# Side-chain substitutions in a minibinder against a Leptotrichiaceae phosphoesterase

The site on this Leptotrichiaceae phosphoesterase posed a problem of mixed chemistry. Its largely helical surface placed acidic side chains among tyrosines and other nonpolar residues, so a binder had to cover hydrophobic patches while accommodating the charges beside them. All structures and binding effects described here came from computation, and none from measurement.

Target sequence: MKILLCSDSHKDLNYFYEVIKKENPELIIFAGDHSMDAIEMSYAVDIPFYIVKGNCDYDDYSTKEILELDIESMGKVILTHGHLFNVKLNMNSIYNYGVEKNANYVIFGHTHRQHKSEYRNIFFINPGAIINHEYAIIENGVLEFKGAMI

Starting binder sequence: MEEELERLEKRHRFILYIRFKDKGLLDENGEIKPKSKEDLIKILKIIKEIKKRYEKIYYEILR

In silico complex, binder last:
């Protein structure tokens, strides 16, 4: 199963679409900023999305800030933008949250920096920012960071 | 309000463009080019589908 991890599109719908077209994923996970970019993209493509809102999505009243997902190839996934956990400062709060929820993965954004860390057997992944032409792919349990090459 | 609606209309048109392009319904100039009655039906179905999805967003702006 090929899963696209992305975040922080900040209105760059053209690149967002080009990534989707190039990668042709079976599932798209979007970690906010702007949630409406992903919602509207979901109208254009026939691929399921999981979407949370970020700190810039204050006018989106319907999209959740945190999702707890069960994804067969990944197990328990926490999807959040990261701003509620102050991830720009350090990872302590989001690490503790992942442990509290017994997660296998925590997917976040906000920092505009690609990140992979492991804490207590939980993977914490930031795909980077679509606005920076960065994203990530998980396929057959293998994570690959991508960017700038489209 | 007017500025927000204009932005939404631009996004709506862009999403339609992507959908038409993906289905091979545009010519080289980016214009709608039905090659058959079946293509015309596809075009109308896509317009209706996307309009329905944007309809609730439009309602939120107009309230």

The 63-residue binder met the target with two helices. The first ran past target residues L13, N14, Y17, K21, D37, E40, Y43, A44 and D46, while the second lay against target M36, E40 and Y43. Each mutant carried a single substitution and was compared with the baseline, the best design up to that point.

## I to L at position 15

Binder I15, in the first helix, packed against target E40, Y43 and A44. When it was changed to leucine, the predicted outcome for binding was a decline, and the isoleucine was kept.

The mutant could not be placed reliably on the target. Leucine has the same volume as isoleucine but branches farther from the backbone, so this position may have been sensitive to shape.

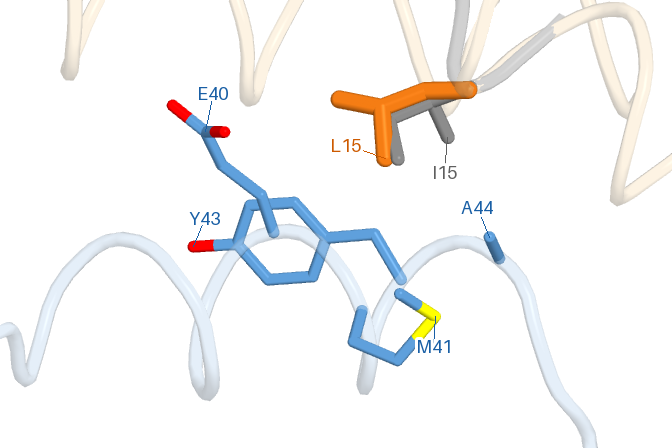
I to L at position 15, with the old side chain in gray, the new one in orange and target E40, M41, Y43 and A44 in blue. Throughout, dashed lines are the polar contacts of just the one model drawn; only those that persist from model to model count as bonds in the text.

## Y to F at position 54

Binder Y54, in the second helix, hydrogen-bonded to target E40 and packed on E40 and Y43. The phenylalanine mutant looked like a worse binder than the baseline in the prediction and was set aside.

Its bound position was uncertain. Phenylalanine retains the ring and lacks only the hydroxyl, which suggested that the hydrogen bond to the target carboxylate mattered.

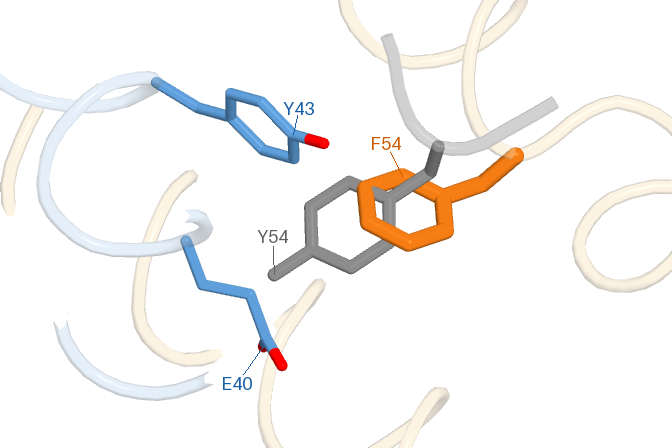
Y to F at position 54 near target E40 and Y43, with the mutant laid onto the baseline's pose.

## I to L at position 57

Farther along the second helix, binder I57 rested on target M36. Given leucine here, the mutant was expected to roughly equal the baseline in binding, and the baseline stood.

L57 also rested on M36. The flexible methionine apparently accepted either branching pattern.

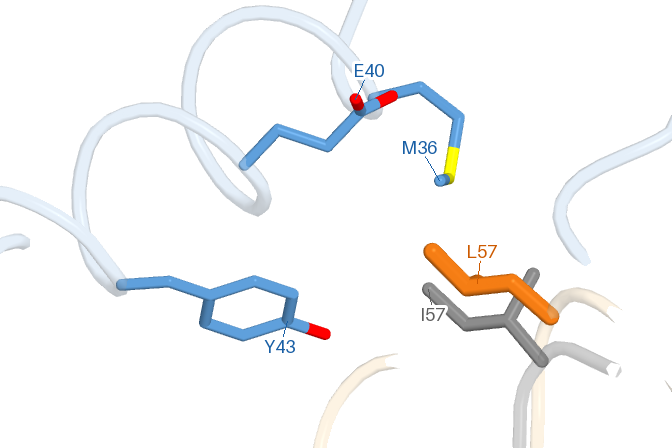
I to L at position 57, with target M36, E40 and Y43.

## R to K at position 19

Binder R19, in the first helix, packed on target A44, hydrogen-bonded to its backbone and formed a salt bridge with target D46. The binder with lysine was a stronger predicted hit and became the baseline.

K19 retained the packing and the salt bridge, but the backbone hydrogen bond disappeared, as did the contact between binder I15 and target Y43. These losses did not explain the gain, although they suggested that neither contact was essential.

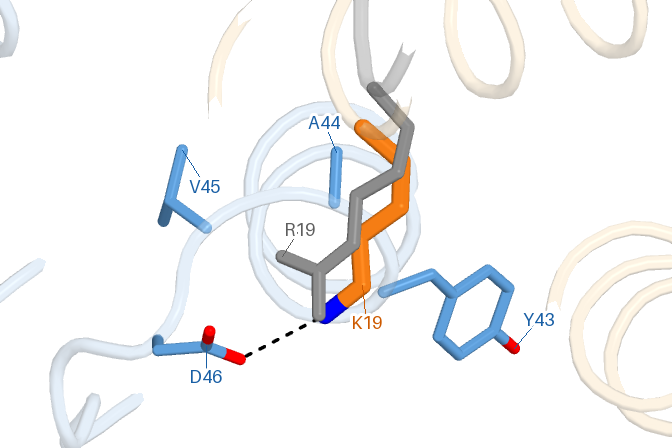
R to K at position 19, with target Y43, A44, V45 and D46.

## K to E at position 21

Binder K21 packed on target Y17, and in the starting design it had also lain close to the target's own K21. With glutamate in its place, the binder was predicted to bind the target more readily, and the substitution was carried forward.

Binder E21 formed a salt bridge with target K21. Reversing the charge probably helped by turning a potential repulsion between lysines into an attraction.

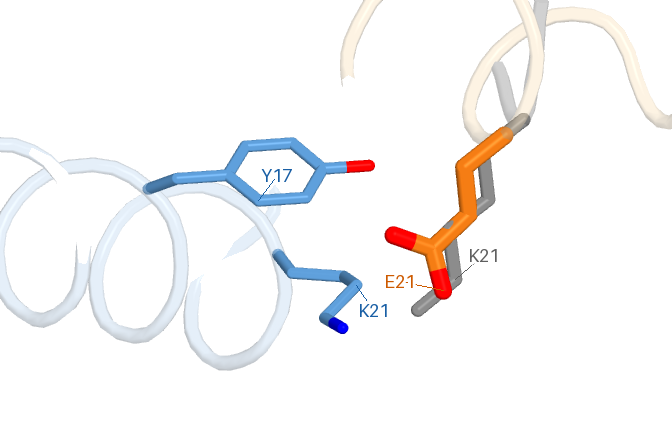
K to E at position 21, with target Y17 and K21.

## R to K at position 11

Binder R11, in the first helix, packed on target L13 and formed salt bridges with target D37 and E40. Compared with the baseline, the lysine mutant showed a computed loss of affinity, so arginine remained.

No dependable binding geometry emerged. Positive charge alone was evidently insufficient, perhaps because arginine's longer reach and broad guanidinium group can span neighboring carboxylates more easily than lysine's amine.

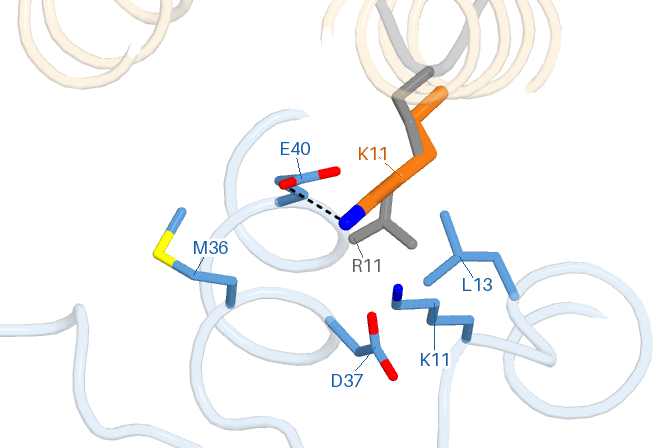
R to K at position 11, with target K11, L13, M36, D37 and E40.

## F to W at position 14

Binder F14 lay against target L13 and N14. It was changed to tryptophan, and the modelled result was a decline in binding that left the baseline in place.

W14 kept those contacts, reached target Y17 and M41, and hydrogen-bonded to N14. However, binder I18 lost its packing on target M41, and binder E4 came near the like charge of target D59. The larger ring may have shifted the helix at a cost that outweighed its added contacts.

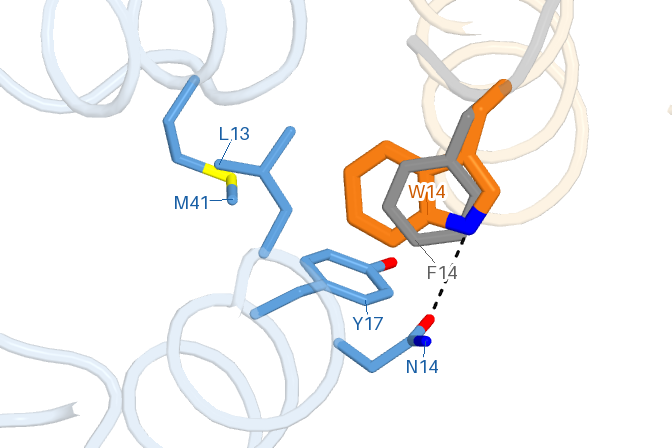
F to W at position 14, with target L13, N14, Y17 and M41.

## Y to K at position 54

Binder Y54 still packed on target E40 and Y43 and hydrogen-bonded to E40. The lysine mutant looked like a far worse binder than the baseline in the model and was discarded.

The prediction did not settle on a trustworthy complex. Lysine could in principle pair with E40, but a flexible charged chain was probably a poor replacement for a rigid ring that both packed and positioned a hydrogen-bond donor.

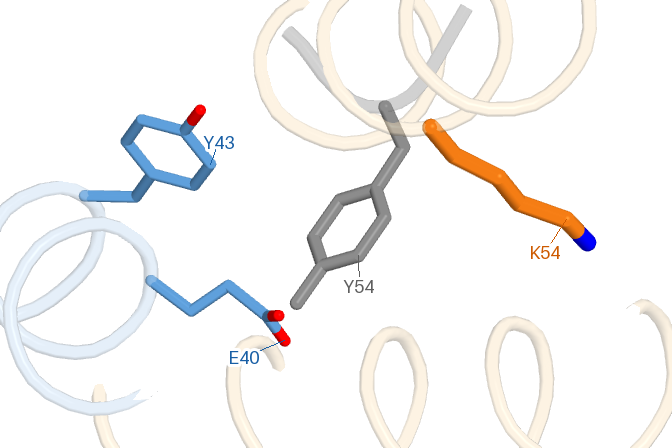
Y to K at position 54 near target E40 and Y43, with the mutant superimposed on the baseline's pose.

## K to Y at position 19

Binder K19 packed on target A44 and paired with target D46. Given tyrosine, the mutant was expected to fall far short of the baseline in binding, and lysine was retained.

The mutant had no well-defined placement on the target. Both arginine and lysine had offered D46 a positive charge on a flexible chain, so the loss of charge, the bulk of the ring or both were plausible causes.

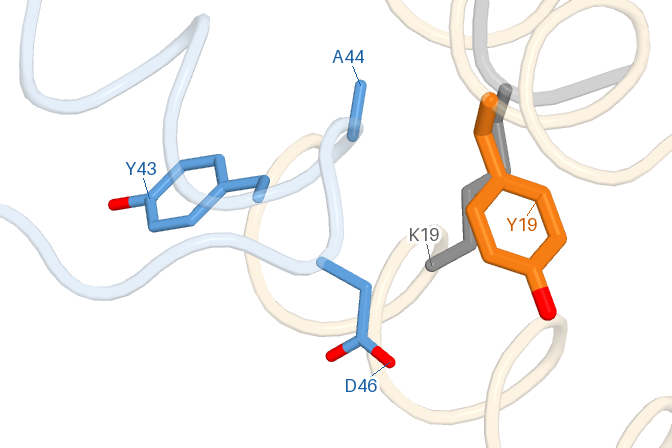
K to Y at position 19, with target Y43, A44 and D46.

## I to L at position 50

Binder I50, in the second helix, packed on target Y43. The binder with leucine was predicted to be a weaker hit than the baseline and was not pursued.

L50 still touched Y43, but binder Y54 no longer did. The altered branching may have disturbed how the second helix sat against the target's ring.

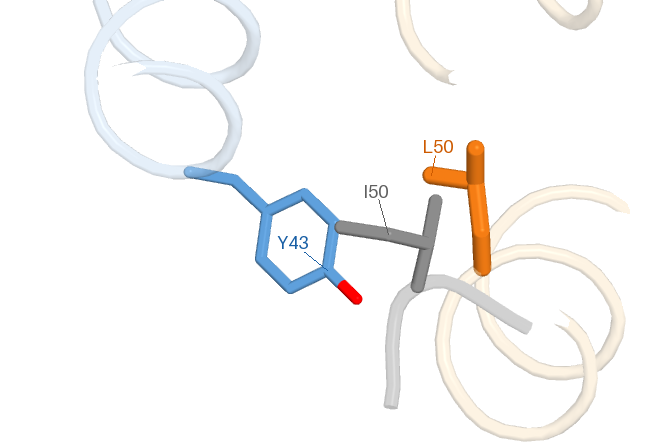
I to L at position 50, with target Y43.

## I to R at position 57

In this baseline, binder I57 contacted target M36 and Y43. With arginine substituted, the binder was expected to engage the target more readily, and this mutant became the baseline.

R57 gave up Y43 but kept the packing on M36 and added a salt bridge to target E40. Its long chain probably served as the nonpolar partner that isoleucine and leucine had been, while its tip supplied a charge that neither could.

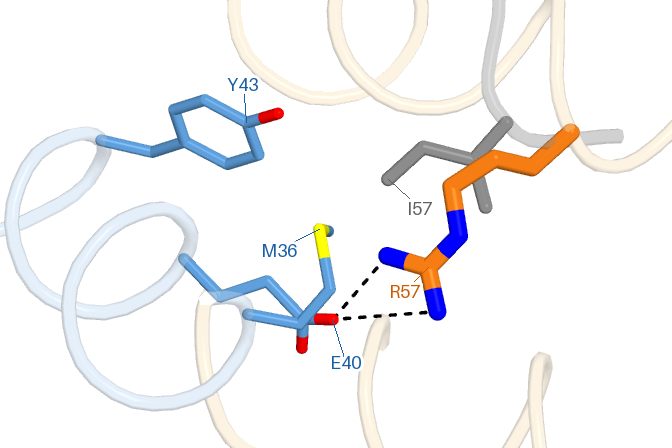
I to R at position 57, with target M36, E40 and Y43.

## I to V at position 18

Binder I18, in the first helix, packed on target Y17, M41 and A44. Relative to the baseline, the valine mutant showed a predicted gain in affinity, and it was adopted.

V18 kept the same partners despite being a carbon smaller, and binder F14 gained contact with target Y17. The shorter side chain may have let the helix settle more snugly.

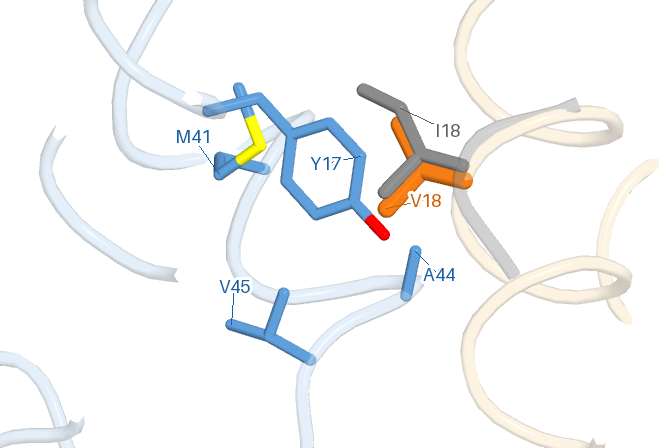
I to V at position 18, with target Y17, M41, A44 and V45.

## R to F at position 53

Binder R53, in the second helix, packed on target Y43. When it was changed to phenylalanine, the computed outcome for binding was a decline, and the baseline was unchanged.

F53 contacted target I39, E40 and Y43, but binder I50 and Y54 both lost their packing on Y43. Binder K19 also traded its salt bridge with target D46 for a hydrogen bond to the Y43 backbone. The new ring appeared to make its contacts at the expense of established ones.

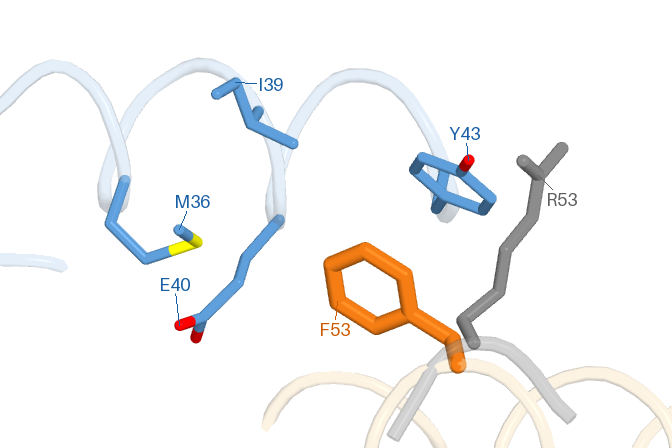
R to F at position 53, with target M36, I39, E40 and Y43.

## Y to W at position 54

Binder Y54 continued to hydrogen-bond to target E40 and to lie against E40 and Y43. The tryptophan mutant looked like a much worse binder in the prediction, so tyrosine stayed.

W54 only grazed E40. Binder R11 gained packing on E40 and a hydrogen bond to the backbone of target M36, without making up the loss. Together with the phenylalanine and lysine mutants, this suggested that the site depended on tyrosine's particular combination of ring size and hydroxyl placement.

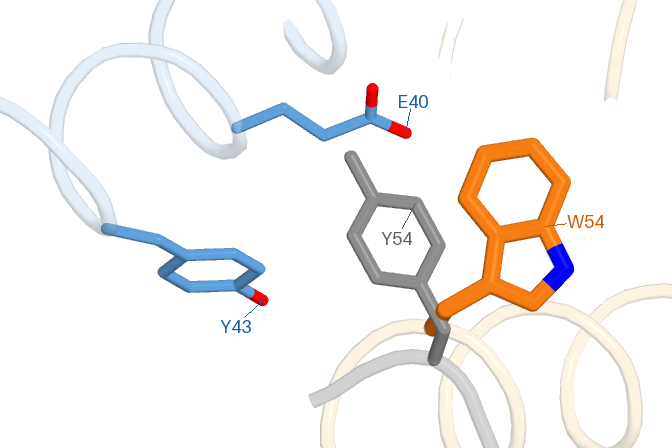
Y to W at position 54, with target E40 and Y43.

## I to F at position 50

Binder I50 again offered a branched side chain to target Y43. Given phenylalanine, the mutant was expected to bind far less well than the baseline, and it was dropped.

F50 made only marginal contact with Y43, and the first helix changed partners. Binder I15 reached target L13, while binder K19 packed on Y43 and hydrogen-bonded to its backbone. Binder K19 and K23 both lost salt bridges to target D46, and binder D22 moved away from that like charge. As with leucine, a changed shape at position 50 seemed to unsettle other contacts, here more widely.

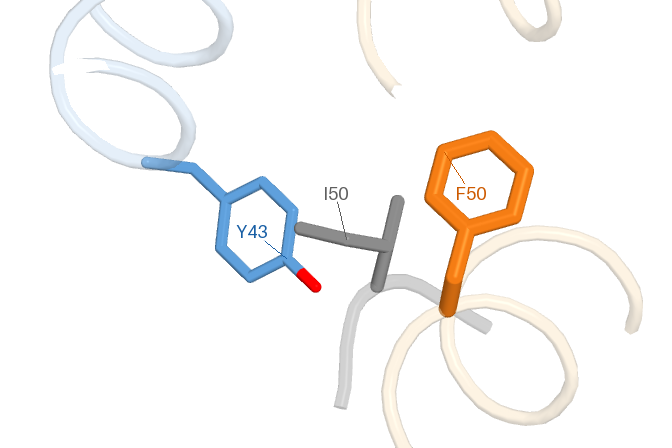
I to F at position 50, with target Y43.

## D to I at position 22

Binder D22, in the first helix, sat close to the like-charged target D46. The binder with isoleucine was a stronger hit by prediction and replaced the baseline.

I22 packed on target V45, the loop residue next to D46. The substitution both removed a likely repulsion and added a hydrophobic contact, and this mutant alone could not separate the two effects.

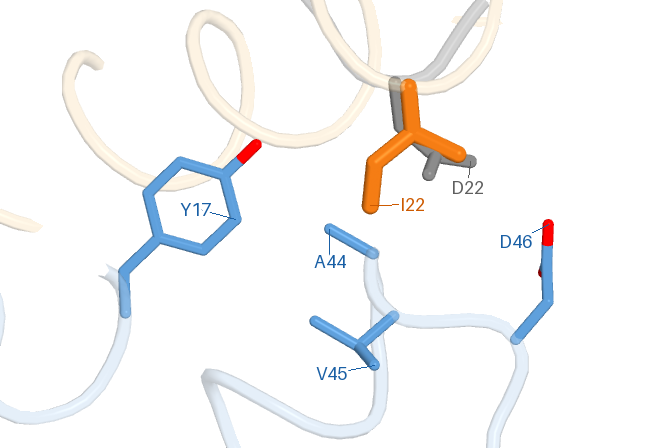
D to I at position 22, with target Y17, A44, V45 and D46.

## R to F at position 53, with I22 present

Binder R53 still packed on target Y43 in the baseline that now carried I22. With phenylalanine introduced on this background, the binder was predicted to bind far less readily, and arginine was kept.

This time no credible bound arrangement was obtained. The effect had the same direction as before but was larger, consistent with a rigid ring fitting poorly here. The contacts did not show why the penalty grew.

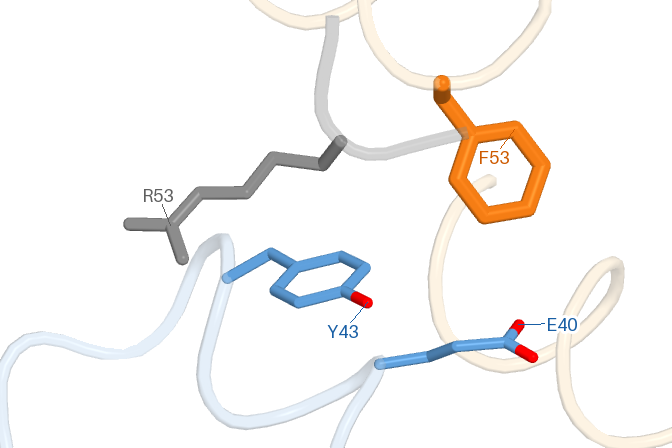
R to F at position 53 near target E40 and Y43, with the mutant overlaid on the baseline's pose.

## R to G at position 53

Glycine removed the side chain with which binder R53 had packed on target Y43. In comparison to the baseline, the mutant showed essentially no change in predicted affinity, and the baseline stood.

The backbone of G53 hydrogen-bonded to Y43. Binder I15 gained packing on target M41 and binder K19 a hydrogen bond to the backbone of target A44, while binder I50 lost contact with Y43. Either these changes compensated or the arginine contributed little. The phenylalanine penalty was therefore more likely due to the added ring than to the missing arginine.

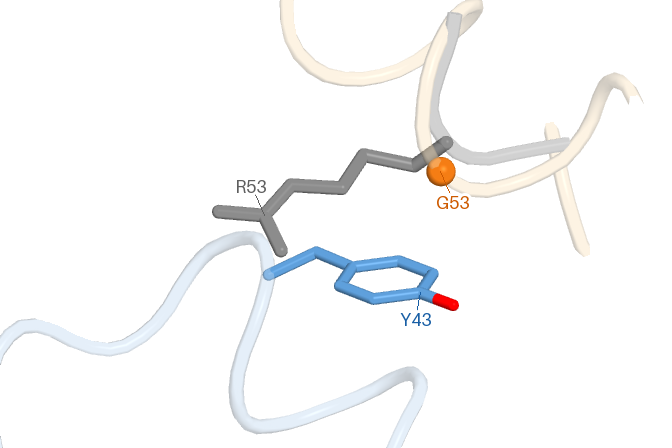
R to G at position 53, with target Y43.

## The final design

The best design carried five substitutions: I to V at position 18, R to K at position 19, K to E at position 21, D to I at position 22 and I to R at position 57. It was predicted to bind far better than the starting design, and its interface was modelled with confidence.

Final binder sequence: MEEELERLEKRHRFILYVKFEIKGLLDENGEIKPKSKEDLIKILKIIKEIKKRYEKRYYEILR

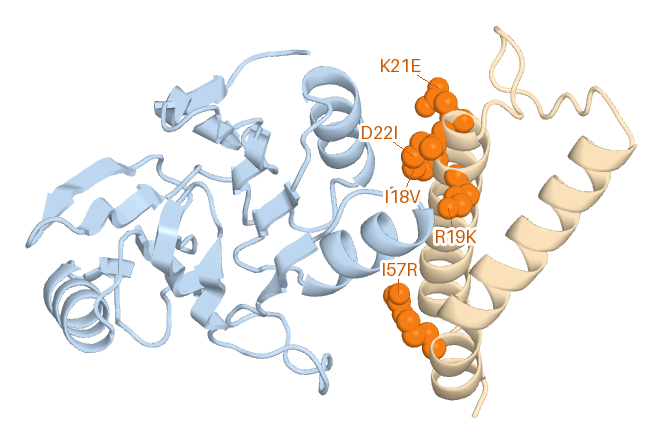
The final complex, with the target in pale blue, the binder in pale orange and the side chains that differ from the start as orange spheres.

## What the target wanted from a binder

The predictions favored surrounding target E40 with complementary groups. Binder R11 bridged it to target D37, binder Y54 hydrogen-bonded to it while packing on target Y43, and binder R57 paired with it while resting on target M36. Elsewhere they favored lysine at position 19 facing target D46, which binder K23 also engaged, and glutamate at position 21 facing target K21.

Among the nonpolar positions, the predictions favored phenylalanine at 14 against target L13, N14 and Y17, and compact β-branched residues at the others. These were binder I15 on target E40, V18 on target Y17 and A44, I22 on target V45, and I50 on target Y43. Position 53 accepted either arginine or glycine.

The predictions disfavored like charges facing target K21 or D46, lysine at position 11, leucine at 15 or 50, and every replacement tried for binder Y54. New or enlarged aromatic rings at positions 14, 19, 50, 53 and 54 all weakened predicted binding, even when they added contacts.